# Designing a minibinder against a 4'-phosphopantetheinyl transferase

The target is a 4'-phosphopantetheinyl transferase superfamily protein from Eubacteriales.

Target sequence: MIVYIYDGKEHKGKAGEELLRKALKDYSGNAYTGIVIKREKYGKPYFENIPVQFSISHSGQIWVCLMADFNVGIDIQFYKNLKYEKIAERFFTENEIEYIHQKGIDGFFQVWTRKEAYVKYTGNGFANEGFSDFSVVSKEGNNYFLKKTIGEAYFQELDLPSDKCDFITKSKLVGVTCSRVKEFINIKILGNEGER

Starting binder sequence: SNEEYDVTEEELEERMFQLKLIAKKYGVDLKKVIEIFKIYFKAYAGDGVDALSDDQKRELNDAIEKYKNNPALIFAIIRRAIRGVLSR

The two are predicted to dock like this:
Amino acid sequence: MIVYIYDGKEHKGKAGEELLRKALKDYSGNAYTGIVIKREKYGKPYFENIPVQFSISHSGQIWVCLMADFNVGIDIQFYKNLKYEKIAERFFTENEIEYIHQKGIDGFFQVWTRKEAYVKYTGNGFANEGFSDFSVVSKEGNNYFLKKTIGEAYFQELDLPSDKCDFITKSKLVGVTCSRVKEFINIKILGNEGER
Amino acid sequence: SNEEYDVTEEELEERMFQLKLIAKKYGVDLKKVIEIFKIYFKAYAGDGVDALSDDQKRELNDAIEKYKNNPALIFAIIRRAIRGVLSR
């Protein structure tokens, strides 16, 4: 699996598609020409007739793309001050709410990013409207733990290179991947020579 | 002022594709989905219902009552609002 990182303000729409094409060219060793990007029924993008799976996330000016030969999900999120306890009470399971009570805002973003990454991994982002339908936290005795797996899927925390992305060093960023295969995550920086 | 908690046109446009899919899936007018989305966005960007005007509170309450038999619609809109707020 490879996570491609771009640090730049221009990463949405057409610019995001150019980043995606650049990532695929690196991932495949330029094996494909005429790359066509389509969207599934619920809006998840995919490469037409190319056996490469990907998931995209962005937060602030950071754009990430996880690529693999199997279904994947990724979510990144910069910390933001908000009423996270009220959000958790609305949408999360009892175990998750309790974990967040114990861990505070750190627990909230750990749970939120895992739930988002899992939903992206399933490719069914609109059909799974309720975050209360599954839990990323287990209770063992009086202790609450983040699950390493849910069903056949694995969660892996991203170790984002703060020394190579100026925006990452300025604020706290969390990232999580979800995949049916637990593989080493190689991290690569995408350059844009006009943007620093 | 509470205007700082309003969704921008740019932020709305970013979510428009997903709001259109929600409207299609649940057979609800897109204009109504957008109205409800804007109210929830403002609430979650601010301090909940205290960030809303009296008119916005009435619109939200009317929507909750109208769609009380389809809570999945309201959940889908709220989730998109929270995602939008977290993207600021």

Every structure and outcome here is a computed prediction, not a laboratory measurement.

## Trial 1

Problem: Binder L86, in helix 4, rests against target Q77, L82, F109 and W112, and its backbone hydrogen-bonds to Q77. Does L to I at position 86 improve or worsen predicted binding?

Solution: Neither; it looks neutral, and leucine stays. Isoleucine loses the hydrogen bond and F109 but keeps the other contacts, which may be enough.

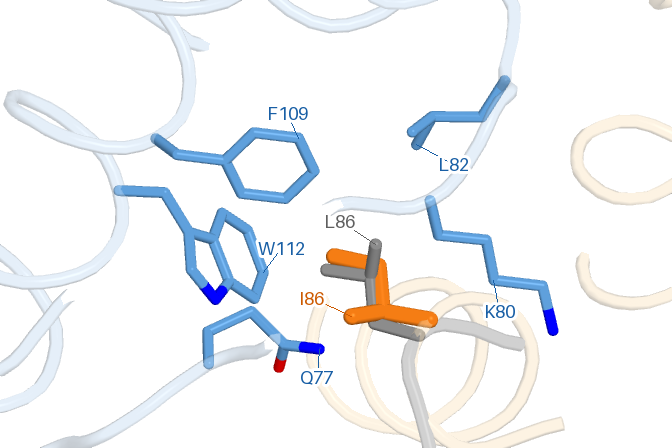
L to I at position 86, with the old side chain gray, the new one orange, and target Q77, L82, F109 and W112 blue. Throughout, dashed lines are the polar contacts of just the one model drawn; a bond that most other predictions lack is treated as absent in the text.

## Trial 2

Problem: Binder F75, in helix 4, lies against target F91. How does predicted affinity change with F to D at position 75?

Solution: Predicted affinity rises sharply, making this the best design so far. Aspartate still touches F91 and adds a salt bridge to target R90. That charge pairing probably explains the gain, which comes even though binder R79 loses its bonds to target E116 and G125.

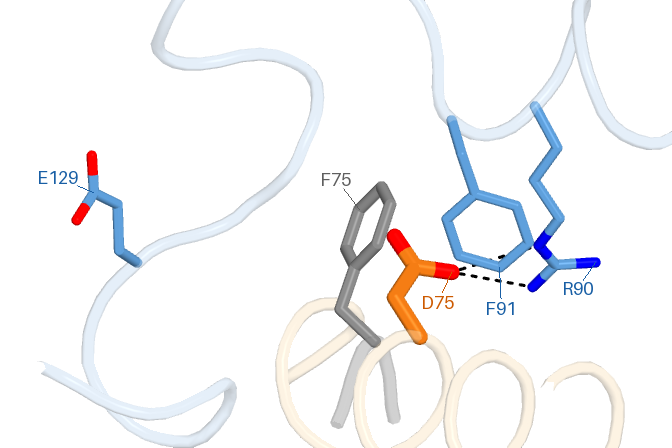
F to D at position 75, with target R90, F91 and E129.

## Trial 3

Problem: Binder L21, in helix 1, leans on target Y42. Does L to S at position 21 reduce predicted affinity?

Solution: Yes, it seems to decrease, so leucine stays. Serine makes no lasting target contact and is probably too short and polar to cover the aromatic ring.

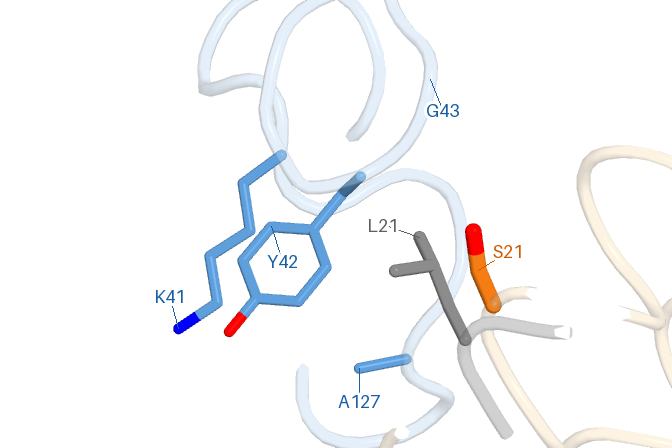
L to S at position 21, with target K41, Y42 and G43.

## Trial 4

Problem: Binder V85, in helix 4, only grazes target K80. Which way does predicted affinity move with V to D at position 85?

Solution: Downward, so valine stays. Aspartate forms a salt bridge with K80 and hydrogen bonds with target H58, S59 and Q77, but the binder shifts. Its R15 ends up near the like-charged K80, and its E14 loses a salt bridge to target K12. Those costs may outweigh the local gains.

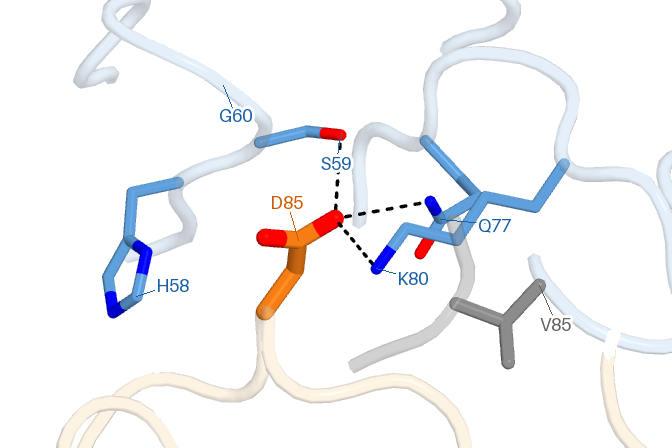
V to D at position 85, with the old binder overlaid on the new pose beside target H58, S59, Q77 and K80.

## Trial 5

Problem: Binder I82, in helix 4, nestles against target I87, F91 and W112. Does I to L at position 82 help or hurt predicted binding?

Solution: Neither, and the substitution is not kept. Leucine loses W112 but still meets I87 and F91, suggesting that this hydrophobic patch accepts either shape.

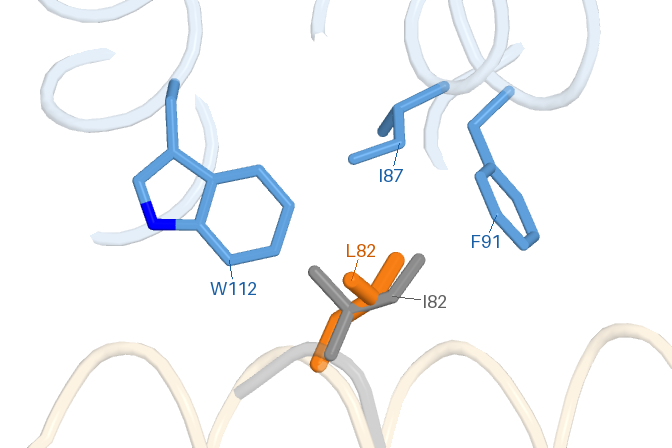
I to L at position 82, with target I87, F91 and W112.

## Trial 6

Problem: Binder Q18, in helix 1, hydrogen-bonds to the backbone of target Y42. What happens to predicted affinity with Q to L at position 18?

Solution: Predicted affinity falls, so glutamine stays. Leucine trades the hydrogen bond for contact with target F126, while binder R79 comes off target F91. Leucine may fit this spot awkwardly, though the contacts do not establish the cause.

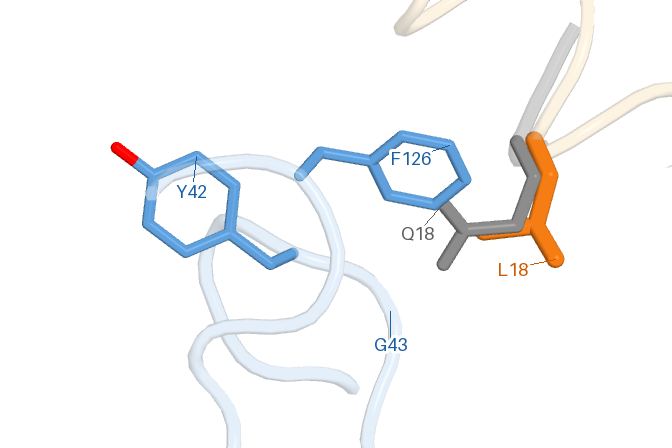
Q to L at position 18, with target Y42, G43 and F126.

## Trial 7

Problem: Binder R79, in helix 4, touches target F91 and F131 and hydrogen-bonds to the backbone of target E129. Does R to M at position 79 reduce predicted affinity?

Solution: No, it seems to increase, and this becomes the best design so far. Methionine keeps both phenylalanines and adds target W112 and N128. A flexible, uncharged side chain probably suits this aromatic cluster better than arginine, whose charge is costly to shield from water.

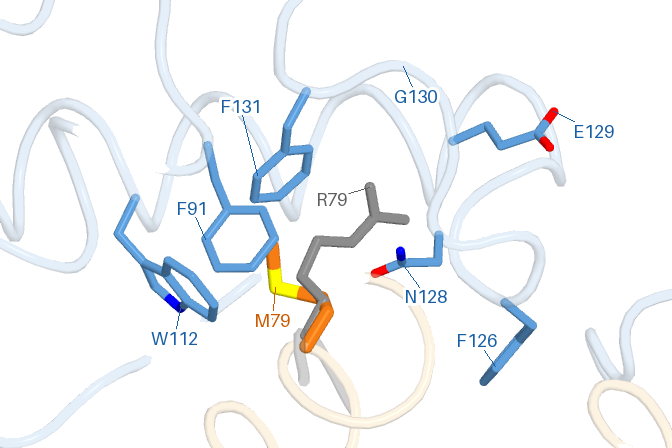
R to M at position 79, with target F91, W112, N128 and F131.

## Trial 8

Problem: Binder E10, in helix 1, just brushes target K12. In which direction does E to Q at position 10 move predicted affinity?

Solution: Nowhere; it stays put, and glutamate is retained. Glutamine makes equally slight contact, so the charge probably contributes little here.

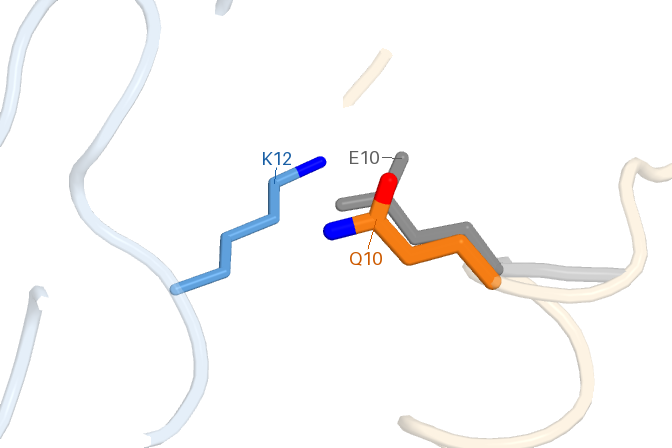
E to Q at position 10, with target K12.

## Trial 9

Problem: Binder D47, in a loop, grazes target K83. In helix 4, binder R80 hydrogen-bonds to the backbone of target G125, and binder I82 meets target I87, F91 and W112. Together, do D to G at position 47, R to Q at position 80 and I to L at position 82 improve or worsen predicted binding?

Solution: They improve it, and all three enter the best design so far. G47 still grazes K83, Q80 has no stable target contact, and the new leucine keeps I87 and F91. Elsewhere, binder S87 gains a backbone hydrogen bond to target G60, and binder E10 and F17 settle against target K12 and R39, respectively, while binder E14 lets go of K12.

No single substitution can take the credit. The leucine was neutral alone in an earlier design, and the other two are not tested separately.

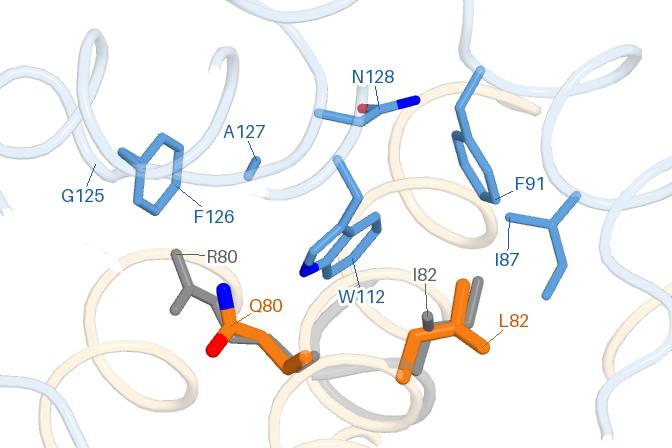
I to L at position 82 and R to Q at position 80, with target I87, F91, W112 and G125.

## Trial 10

Problem: Binder Q18 still hydrogen-bonds to the backbone of target Y42. How does predicted affinity respond to Q to V at position 18?

Solution: Predicted affinity holds steady, and glutamine stays. Like leucine in trial 6, valine swaps the bond for contact with target F126. Losing that bond is therefore not always costly; side-chain shape or the intervening substitutions may explain the difference.

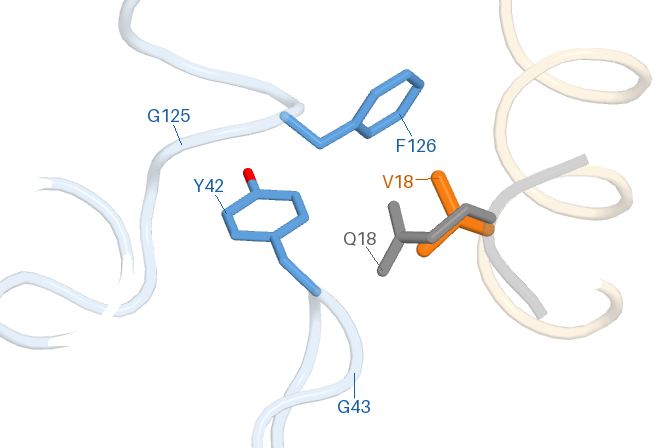
Q to V at position 18, with target Y42 and F126.

## Trial 11

Problem: Binder K25, in helix 1, skims target F126. Does K to L at position 25 reduce predicted affinity?

Solution: No, it seems steady, and lysine stays. Leucine rests on target A127, a contact perhaps too small to matter.

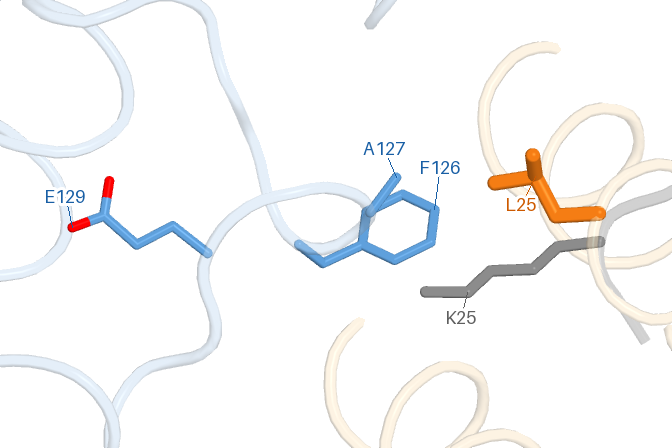
K to L at position 25, with target F126, A127 and E129.

## Trial 12

Problem: Binder Q18 reaches from helix 1 to the backbone of target Y42. Which way does predicted affinity go with Q to S at position 18?

Solution: It stays level, and glutamine remains. Serine loses the hydrogen bond and only brushes target F126, again suggesting that this design can spare the bond.

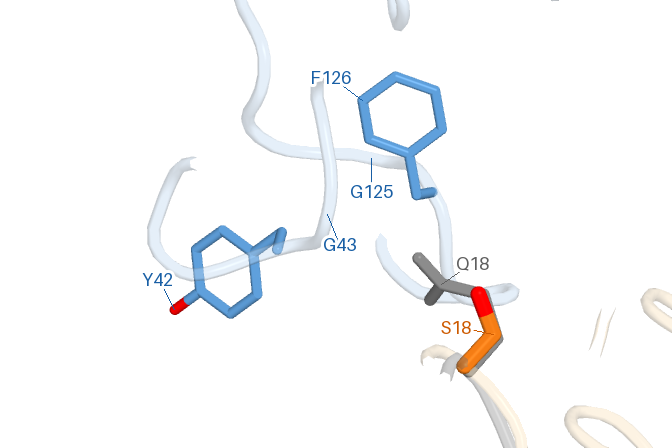
Q to S at position 18, with target Y42 and F126.

## Trial 13

Problem: Binder V85 makes only glancing contact with target K80. Does V to S at position 85 improve or worsen predicted binding?

Solution: Neither, so valine stays. Serine also hardly meets K80, and neighboring binder L86 loses some packing against target Q77 and L82. A small neutral residue may be easier to accommodate here than aspartate.

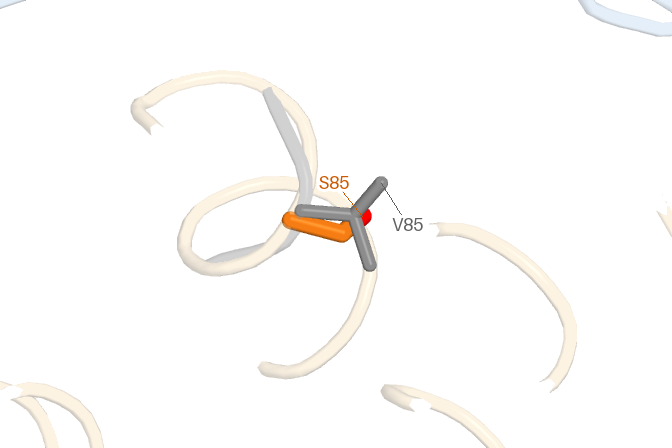
V to S at position 85, with no target residue near enough to draw.

## Trial 14

Problem: Binder L82 sits against target I87 and F91. What change in predicted affinity follows L to E at position 82?

Solution: Predicted affinity falls, and leucine stays. Glutamate touches the same residues, while binder Y44 loses contact with I87. The likely cost is placing a charge against a hydrophobic surface that accepts both leucine and isoleucine.

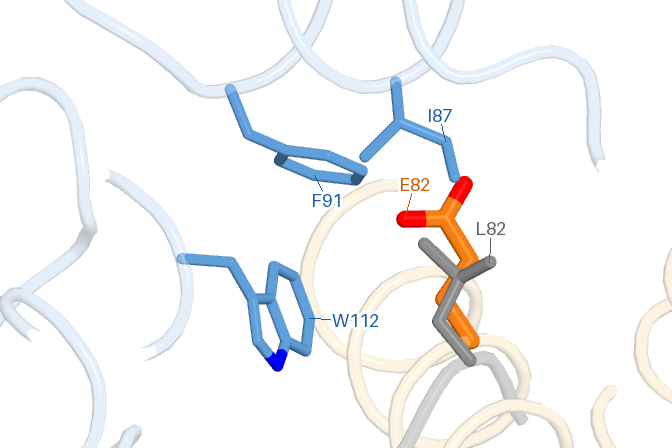
L to E at position 82, with target I87, F91 and W112.

## Trial 15

Problem: Binder V7 lies in a loop without lasting target contact. Does V to I at position 7 lower predicted affinity?

Solution: No, it seems unchanged, and valine stays. Isoleucine does not engage the target either, which probably explains the result.

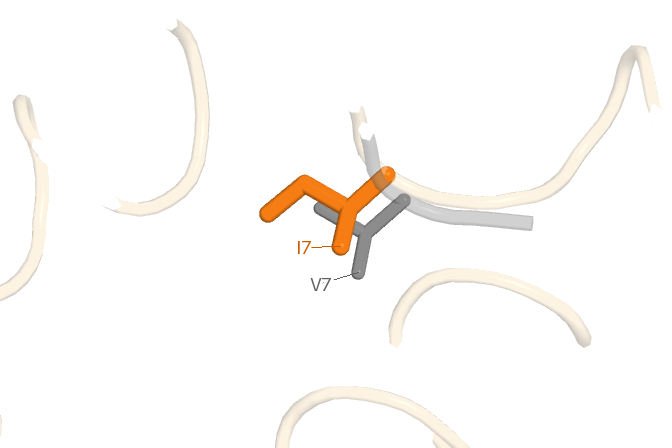
V to I at position 7, with no target residue near enough to draw.

## Trial 16

Problem: Binder V49, another loop residue, has no consistent partner on the target. Where does V to E at position 49 take predicted affinity?

Solution: Nowhere, and valine is retained. Glutamate finds no partner either, and its charge presumably remains in water.

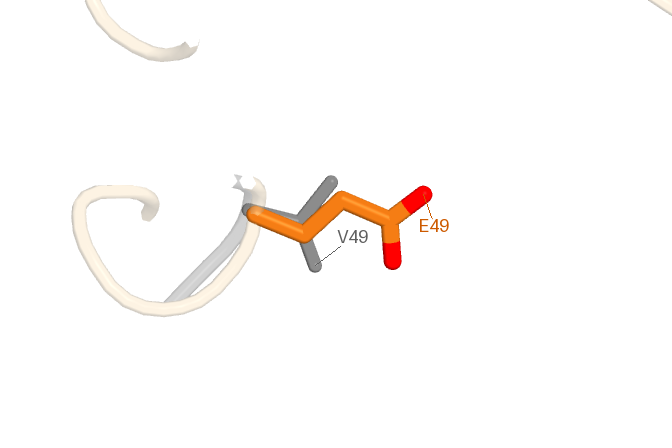
V to E at position 49, with no target residue near enough to draw.

## Trial 17

Problem: In helix 1, binder E14 touches and hydrogen-bonds to target H58, while binder K25 skims target F126. Binder A76, in helix 4, has no stable target contact. Together, do E to G at position 14, K to T at position 25 and A to G at position 76 help or hurt predicted binding?

Solution: Neither, and none is kept. The glycines make no lasting target contact, while binder T25 and Y26 settle against F126. Losses and gains may cancel, or each may simply be small.

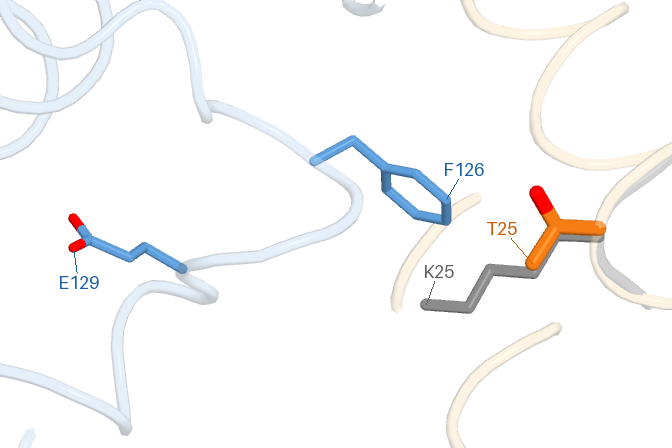
K to T at position 25, with target F126 and E129.

## Trial 18

Problem: Binder A76 offers only a methyl group and does not reliably reach the target. How does predicted affinity change with A to F at position 76?

Solution: Predicted affinity holds steady, so alanine stays. Phenylalanine reaches target F126, A127 and G130, and the contacts do not explain why this brings no benefit.

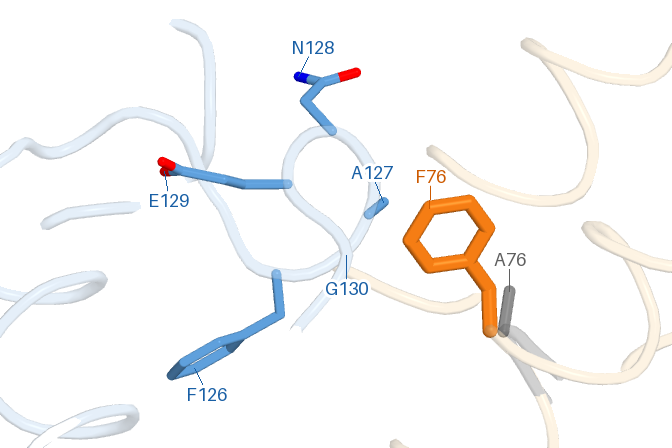
A to F at position 76, with target F126, A127 and G130.

## The best design

The best design overall comes from trial 9. It carries D to G at position 47, F to D at position 75, R to M at position 79, R to Q at position 80 and I to L at position 82. Its predicted binding is far better than the starting design's, and its interface is modelled with confidence.

Final binder sequence: SNEEYDVTEEELEERMFQLKLIAKKYGVDLKKVIEIFKIYFKAYAGGGVDALSDDQKRELNDAIEKYKNNPALIDAIIMQALRGVLSR

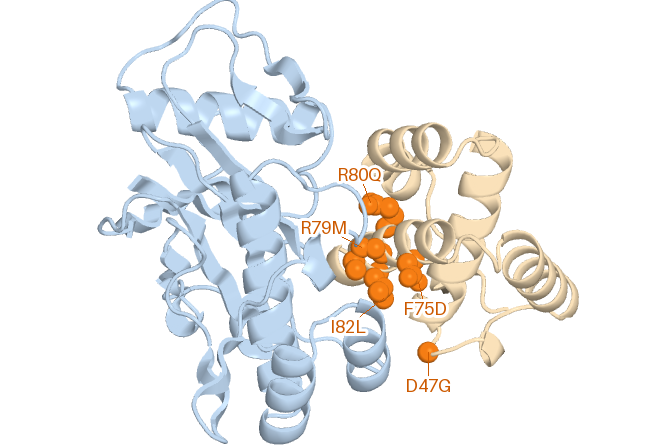
The final complex, with the target pale blue, the binder pale orange and side chains that differ from the start as orange spheres.

## What this target wants

The predictions favor a hydrophobic face on binder helix 4, formed by I78, M79, L82 and L86, against target I87, F91, F109, W112 and F131. Methionine is preferred to arginine at position 79, while positions 82 and 86 accept leucine or isoleucine. Complementary charges flank this face: binder D75, the source of the largest predicted gain, pairs with target R90, and binder R83 pairs with target E116.

On helix 1, binder F17 and L21 cover target Y42, and the predictions prefer leucine to a small polar residue at position 21. Substitutions at binder positions 7, 10, 25, 49 and 76 make little difference, even when they add contacts.

The predictions disfavor serine at binder position 21, glutamate at position 82 and, in the design where it was tried, leucine at position 18. They also disfavor aspartate at position 85, where attractive new bonds come with a shift of the whole binder.